Side-chain swaps in a minibinder against a Bacteroidota response regulator

The binder covers a surface formed by two helices and an adjoining loop of its target, a DNA-binding response regulator from Bacteroidota. Nonpolar side chains lie there among acidic, basic and uncharged polar ones. All structures and binding effects described here are computed, and none is measured.

Target sequence: MRILIAEDEKKLAGFIQQGLIQAGYLTEVCHDGSEALEMAVKNEFDLILLDLMLPGINGFDFLKNLRTFGAETPVIIISAIADSRQVVQGLDLGAVDYIRKPFEWDELLARIRIVSRFSGSGGQQKIRIEDLEIDIPSRKVKRGTVEIELTSKEFVLLEYLMRNANLVLTKNQLLENAWNMNFDPESNIVEVYMHQLRKKIDKGFDRQLIKTVIGAGYMLKGEKQ

Starting binder, 63 residues: MKLPPSMSEKTARAVRLMTEKMVEPLAREIGEPQTRSFDFFYIDKAGRRQKLTVRMHVEPEHR

Folding the sequences together gives this model.
């Protein structure tokens, strides 16, 4: 799940970004409403965290422009403004929720989880990248016409890679999202499982989908279907 | 496309990209003449809230 953070206060934006990365989200940060709109038009985000007080394009106009573009990306407003008229205006423009500043971190996470639950389950029961397909409810995996047997851990790892296809995922992101670890275990468990996964889904096929990005992490690369 | 000189470069880049992305599907399949327009809202260099209306038109030549 990829989140755009549109917040002009750099310290707060950095705090939100680091917390969301630790919770297993991919993030981008913008400090200007025009920059945020460019990013949202150029890239596909699953959620936007939007400050109403942005330079360039204010938060209300950002939301208007985004919906005019035809993007249905969920937007959670984060605002110091407590006025009920402005809250109603944001919701009427199509925000799915709002959070008043200052906010509790656990409250923000809970509201993001609600949005991610509807986005993730509402859109996909199967994920397909090139000829690689997974069926999330049944945990079945196939490459072309070949059904592939994965362990539970291998499936969770592959699902995370496929949901984030064409993005570089760090060792720490993989540990947190596939192993629920928020620390480096001083082992090569990620490397071992990646090797095992490659042997099952890439070995013996013409196209290798799993890439190592030296010094950065891993990526499943391919055309989304 | 000619944009107001009071618009910042960042805002100009955003509206140009938005327009390009909205024109692409119209230009891909030109059959009947099509016109589409949208309003774009922004804060100009003087701090004033402005509305730009962008009009896009495609048509087959001599059809």
């Amino acid at each position: 799940m990829r989140i755009l953070i549109a917040e002009d206060e750099k310290k707060l934006a950095g705090f939100i970004q680091q917390g969301l990365i630790q919770a297993g989200y991919l993030t981008e940060v913008c400090h200007d409403g025009s920059e945020a709109l460019e990013m949202a038009v150029k890239n596909e985000f699953d959620l936007i965290l939007l400050d109403l007080m942005l330079p360039g394009i204010n938060g209300f106009d950002f939301l208007k422009n985004l919906r005019t573009f035809g993007a249905e990306t969920p937007v959670i407003i984060i605002s110091a403004i407590a006025d009920s008229r402005q809250v109603v205006q944001g919701l009427d423009l199509g925000a799915v929720d709002y959070i008043r500043k200052p906010f509790e971190w656990d409250e923000l996470l809970a509201r993001i989880r609600i949005v991610s639950r509807f986005s993730g389950s509402g859109g996909q029961q199967k994920i397909r990248i090139e000829d690689l397909e997974i069926d999330i409810p049944s945990r079945k995996v196939k490459r072309g016409t070949v059904e592939i047997e994965l362990t539970s851990k291998e499936f969770v790892l592959l699902e995370y890679l496929m949901r984030n296809a064409n993005l570089v995922l760090t060792k720490n992101q993989l540990l947190e999202n596939a192993w629920n670890m928020n620390f480096d275990p001083e082992s090569n468990i990620v490397e071992v499982y990646m090797h095992q996964l490659r042997k099952k889904i890439d070995k013996g096929f013409d196209r290798q989908l799993i890439k190592t990005v030296i010094g950065a992490g891993y990526m499943l690369k391919g055309e989304k279907q | 496309m000619k944009l107001p000189p009071s618009m910042s470069e960042k805002t100009a880049r955003a509206v140009r990209l938005m327009t390009e992305k909205m024109v692409e599907p119209l230009a891909r399949e030109i059959g009947e003449p099509q016109t589409r327009s949208f309003d774009f809202f922004y804060i100009d260099k003087a701090g004033r809230r402005q509305k730009l209306t962008v009009r896009m038109h495609v048509e087959p030549e001599h059809r």

On the target, one helix presents S34, E35, L37, E38, V41 and K42, the other presents D61, K64, N65, T68 and F69, and the loop carries G56, I57 and N58. The binder meets them with its first helix and two strands. Each step alters the running best, initially the starting binder, and is compared with it. Swaps always refer to binder residues.

Step 1. With T11→V/M22→R/F40→M, the modelled interaction gets much weaker. In the starting binder, helix residues T11 and M22 respectively hydrogen-bond to target S34 and rest against target F69, while F40 on the first strand lies against target L37, I57 and N65. Valine lacks threonine's hydroxyl, arginine brings charge to a nonpolar contact, and methionine replaces a rigid ring with a flexible chain. Any of these could matter, but the variant cannot be placed reliably on the target, so its contacts are unknown. The starting binder stays.

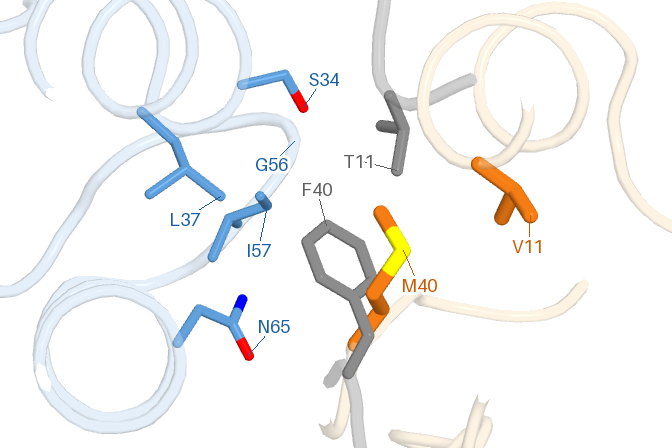
F40→M and T11→V near target S34, L37, I57 and N65, with the variant laid onto the earlier design's pose, old side chains in gray, new ones in orange and target residues in blue. Only one of the repeated predictions is pictured each time, with dashes for its possible hydrogen bonds; the text follows the consensus of the predictions, so the two can differ.

Step 2. V15→F/P25→R is predicted to bind better. Neither helix position had a lasting contact with the target, and F15 still has none. R25, however, lies against target F69 and hydrogen-bonds to its backbone, as suits a long side chain with a hydrogen-donating tip. Elsewhere, binder K10 forms a salt bridge with target E35, and binder A14 meets target E38. The added contacts plausibly explain the gain, though the swaps are not tested apart. Both are carried forward.

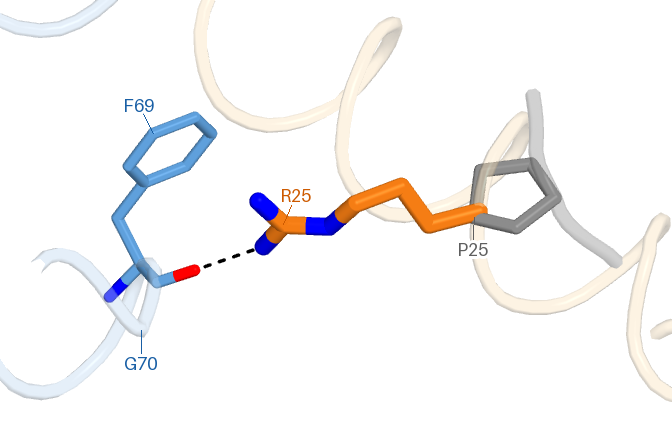
P25→R with target F69 and G70.

Step 3. Predicted affinity falls sharply with F40→Y/Y42→K/R49→P. Position 40 leaves target L37 and N65 for T68, and position 42, only ever at the fringe of the interface, now just grazes target D61. On the second strand, R49 had formed a salt bridge with D61, which proline cannot replace; proline also fits poorly in most strands. Binder K10 loses its bridge to target E35 as well. These losses seem to outweigh new contacts from binder T11 and F15 to target I57, and the swaps are dropped.

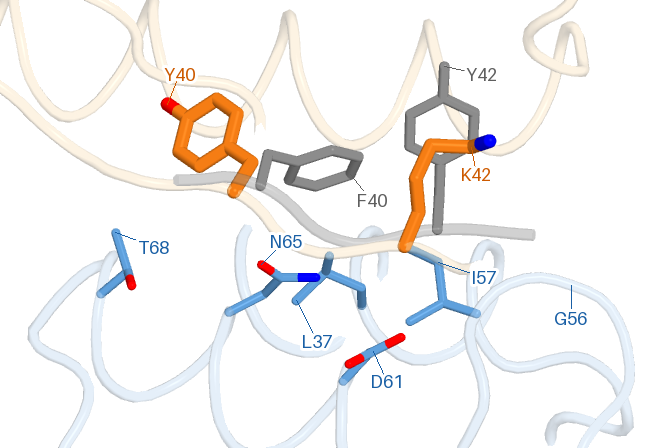
F40→Y and Y42→K with target L37, D61, N65 and T68.

Step 4. F41→L/R49→Y is predicted to bind worse. On the first strand, L41 keeps the phenylalanine's contacts with target D61 and K64 and its backbone hydrogen bond to N65. Y49 settles against target N58, giving up the salt bridge to D61. Although this also removes a positive charge from beside target K64, the lost bridge is the likelier influence, with the smaller side chain at 41 possibly contributing. The running best is unchanged.

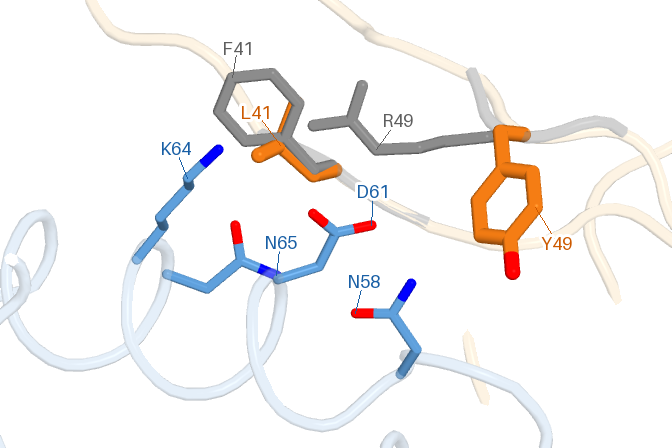
F41→L and R49→Y with target N58, D61, K64 and N65.

Step 5. The modelled interaction gets far weaker with F40→W/R49→A. The bulky tryptophan loses target L37 and lies against N65, T68 and F69, while alanine is too short to reach D61 and has no charge to pair with it. Binder T11, F15 and M18 gain contacts, but A14 comes away from target S34, L37 and E38. This suggests that the binder helix is displaced, on top of the lost salt bridge. Neither swap is kept.

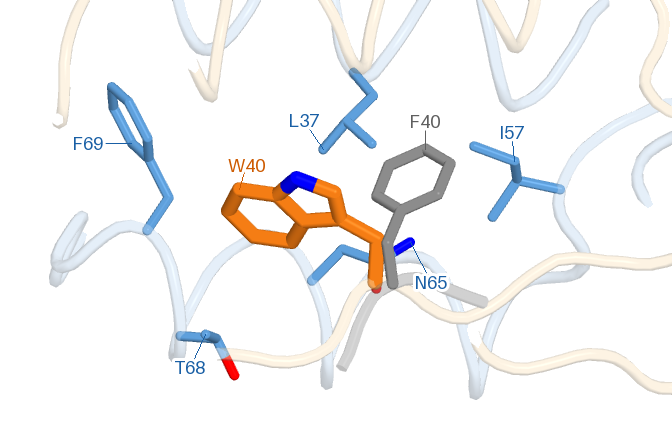
F40→W with target L37, N65, T68 and F69.

Step 6. For F40→H/F41→M, predicted affinity falls steeply. The two phenylalanines had covered target L37, N65, D61 and K64 between them. Histidine is more polar and methionine more flexible, so the strand may lose a well-fitted nonpolar face. That remains conjecture, because the prediction yields no trustworthy arrangement of the complex. The pair is discarded.

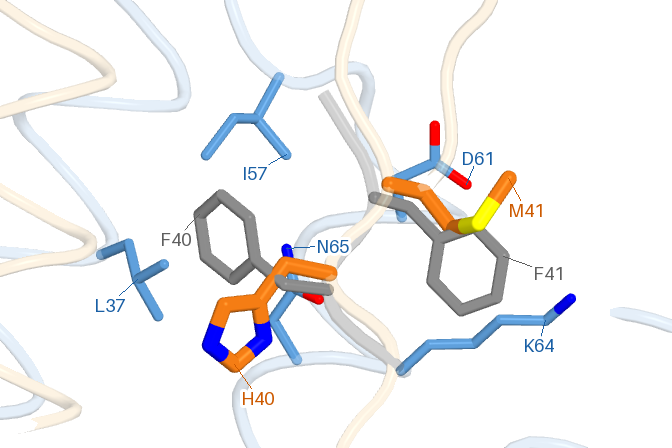
F40→H and F41→M with target L37, D61, K64 and N65.

Step 7. R13→H/L17→D makes the modelled interaction weaker. On the binder helix, R13 had a salt bridge to target E38, which histidine reduces to a hydrogen bond. L17 had rested on target E38, V41 and K42. Aspartate pairs with K42, but it abandons V41 and puts a negative charge near E38. Binder K10 also loses target E35. This acidic stretch of the target seems to suit a more positive partner, and the running best stands.

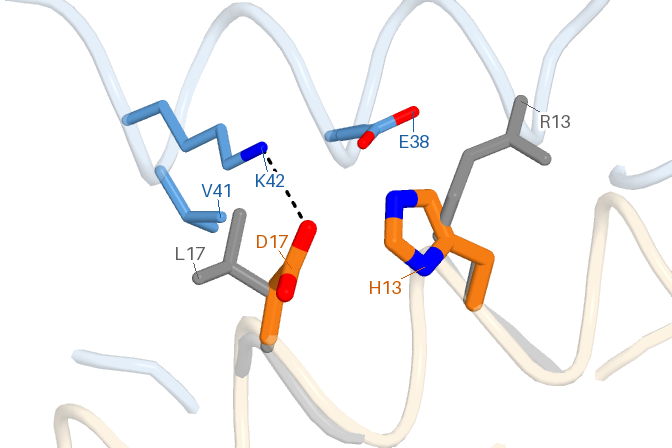
R13→H and L17→D with target E38, V41 and K42, the old binder laid onto the new pose.

Step 8. R25→M/I43→V is predicted to bind much worse. M25 still touches target F69, but its side chain cannot donate the hydrogen bond to that backbone. I43, on the first strand, had lain against target G56 and shared a backbone-to-backbone hydrogen bond with it; V43 only brushes the loop. Since valine has the same backbone groups, the strand has probably shifted. Binder A14, M22 and R49 lose close contacts too, and both swaps are set aside.

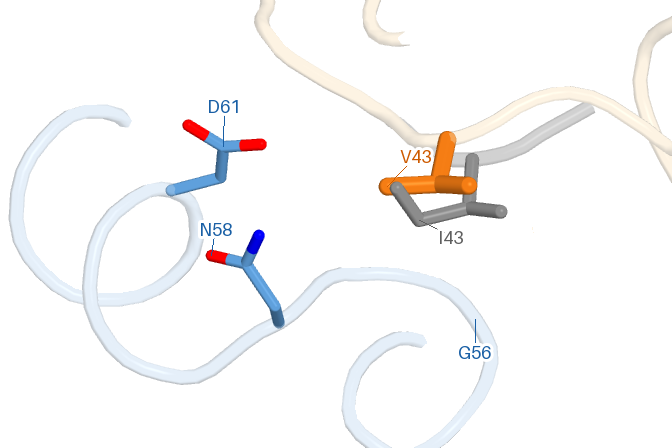
I43→V with target G56, N58 and D61.

Step 9. With K10→Y/K21→V/D39→E, predicted affinity falls a long way. Tyrosine cannot maintain the salt bridge from K10 to target E35 and only skims S34. Farther along the helix, the long hydrocarbon stem of K21 had spanned target V41 and F69, whereas valine reaches F69 alone. Strand position 39 remains marginal to target N65 and T68. The two lysine replacements are thus the likelier causes, and none of the swaps is retained.

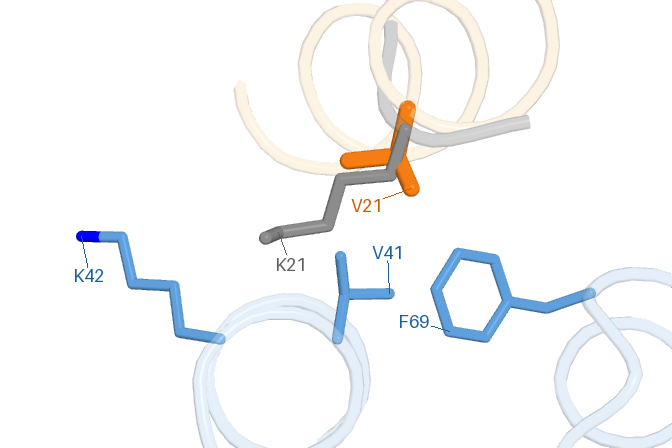
K21→V with target V41, K42 and F69.

Step 10. F41→S alone leaves the modelled interaction much weaker. Serine keeps the backbone hydrogen bond to target N65 and some contact with D61, but it loses K64, and binder R49 sits less closely against D61. The backbone bond is evidently not enough. A large nonpolar side chain probably helps by covering the hydrocarbon portions of these charged target residues. F41 stays.

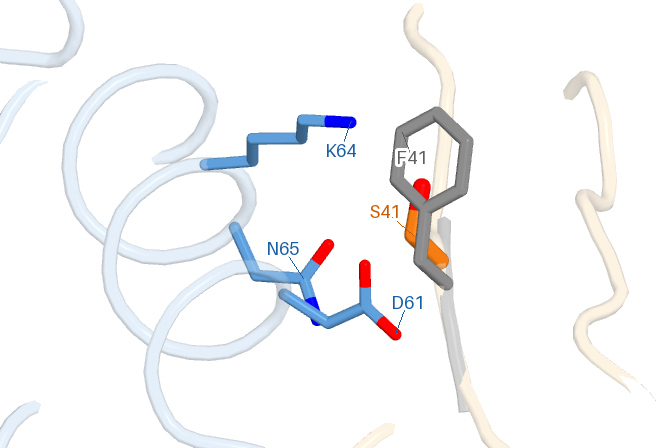
F41→S with target D61, K64 and N65.

Step 11. T19→V/E20→R/F40→L is predicted to bind better. Helix positions 19 and 20 make no persistent target contact before or after. L40 holds target N65 but releases L37, and binder F15 now lies against L37 and I57. A compact leucine may leave room for F15 on this nonpolar patch, although F15 also reached it in step 3, and the gain cannot be assigned to one swap. Binder M22 loses target T68, and R25 keeps only its hydrogen bond to F69. All three swaps enter the running best.

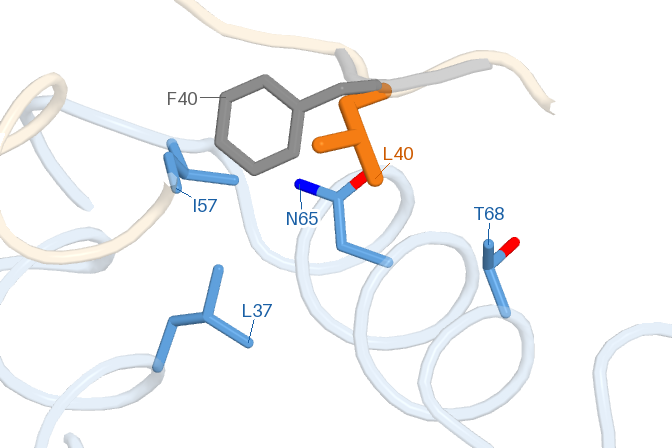
F40→L with target L37, I57, N65 and T68.

Step 12. Predicted affinity rises with G31→E. This position lies in a binder loop and has no regular contact with the target as either residue. Binder M22 regains target T68, but the contacts offer no direct explanation. Replacing a flexible glycine might steady the loop. The swap is carried forward.

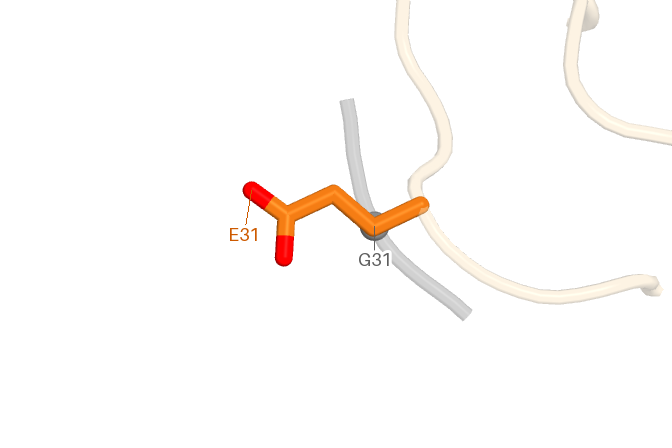
G31→E, with no target residue close enough to be drawn.

Step 13. V19→T leaves predicted affinity about the same. Neither side chain engages the target from this helix position. The reversal suggests that position 19 contributed little in step 11, leaving R20, L40 or both as the probable source of that gain. The running best keeps V19.

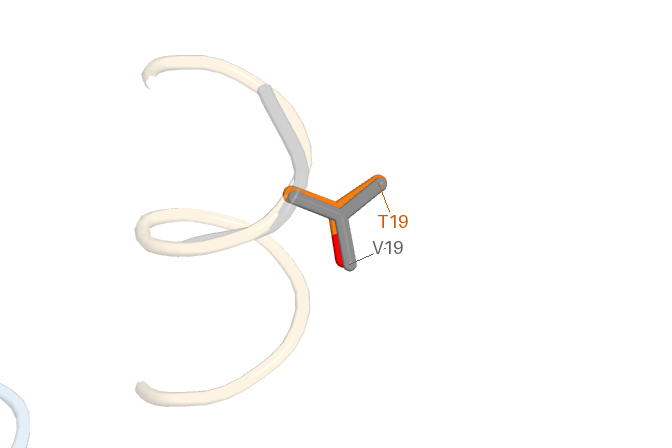
V19→T, with no target residue near enough to appear.

Step 14. T11→Y is predicted to bind far worse. Threonine's hydrogen bond to target S34 gives way to a ring that lies against S34, G56 and I57 and hydrogen-bonds to the G56 backbone. Binder M18 and K21 gain contacts too, but F15 loses target I57 and K10 loses its salt bridge to E35. The large ring appears to make its contacts at the expense of its neighbours. T11 is retained.

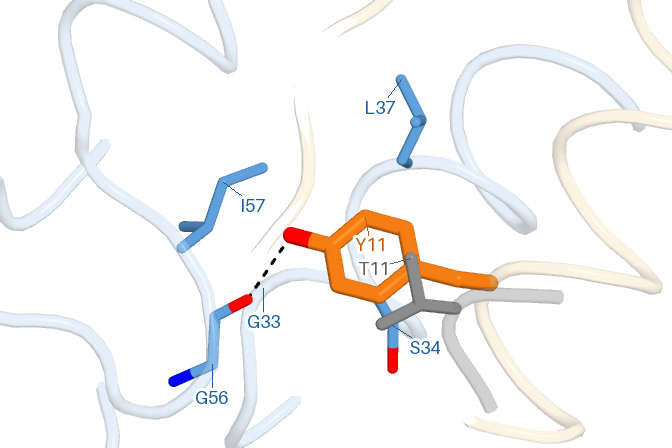
T11→Y with target S34, L37, G56 and I57.

Step 15. The modelled interaction gets weaker with M18→Y/I43→W. Helix residue M18 had fitted among target V41, T68 and F69. Tyrosine trades V41 and T68 for L37 and N65, and hydrogen-bonds to the backbone of N65 and F69. W43 preserves the pairing with target G56, adding contact with N58 and a hydrogen bond to D61. Meanwhile, binder K10 loses target E35 and A14 loses L37, so the larger rings may unseat the start of the helix. Neither is adopted.

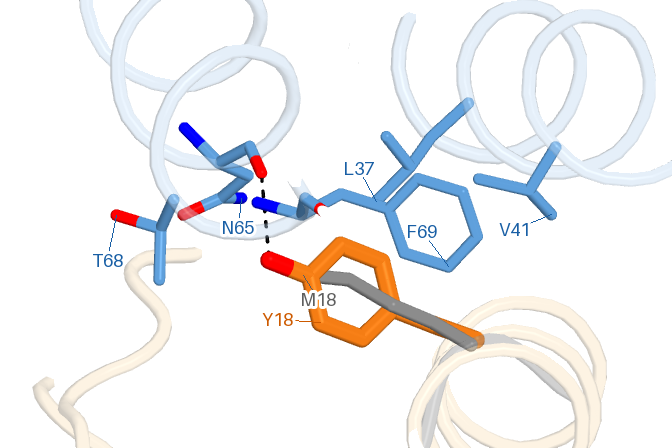
M18→Y with target L37, V41, N65, T68 and F69.

Step 16. With K21→R, the modelled interaction is essentially unchanged. Arginine spans target V41 and F69 as lysine does, and its extra hydrogen bond to the V41 backbone brings no evident benefit. Together with step 9, this suggests that reach matters more here than the particular basic tip. K21 remains.

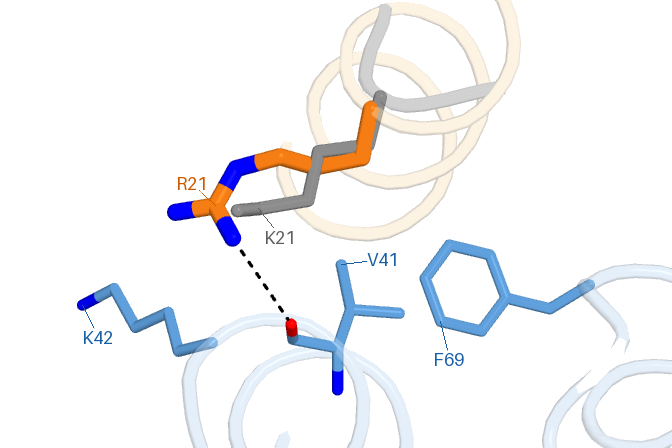
K21→R with target V41, K42 and F69.

The best design overall is that of step 12, carrying V15→F/T19→V/E20→R/P25→R/G31→E/F40→L. It is predicted to bind far better than the starting binder, and its interface is modelled with confidence.

Final binder: MKLPPSMSEKTARAFRLMVRKMVERLAREIEEPQTRSFDLFYIDKAGRRQKLTVRMHVEPEHR

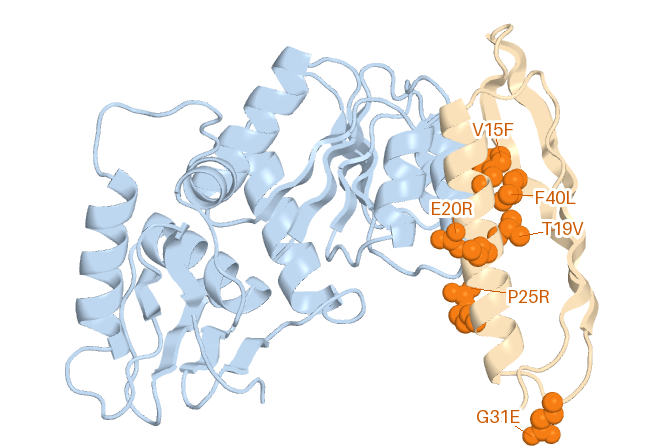
The whole final complex, with the target in pale blue, the binder in pale orange and the side chains that differ from the start as orange spheres.

On this target, the predictions favor a binder helix with nonpolar contacts flanked by positive charges. Binder A14 and F15 cover target L37, with F15 also reaching I57, while L17, M18, M22 and the long stem of lysine or arginine at 21 cover V41, T68 and F69. K10 and R13 pair with target E35 and E38, a small hydroxyl-bearing T11 meets S34, and R25 bonds to the F69 backbone. On the strands, the favored design has leucine at 40 against target N65, phenylalanine at 41 across D61 and K64, isoleucine at 43 paired with G56, and arginine at 49 bridging to D61.

The clearest things to avoid, each isolated by a single swap, are a bulky ring at binder position 11 and a small polar residue at 41. With less certainty, because the swaps came in groups, the predictions also disfavor an acid at 17, loss of the positive charges at 10, 13, 25 or 49, shorter side chains at 21 or 43, larger rings at 18 or 43, and methionine, histidine, tyrosine or tryptophan at 40. Added contacts do not ensure better predicted binding when they displace existing ones.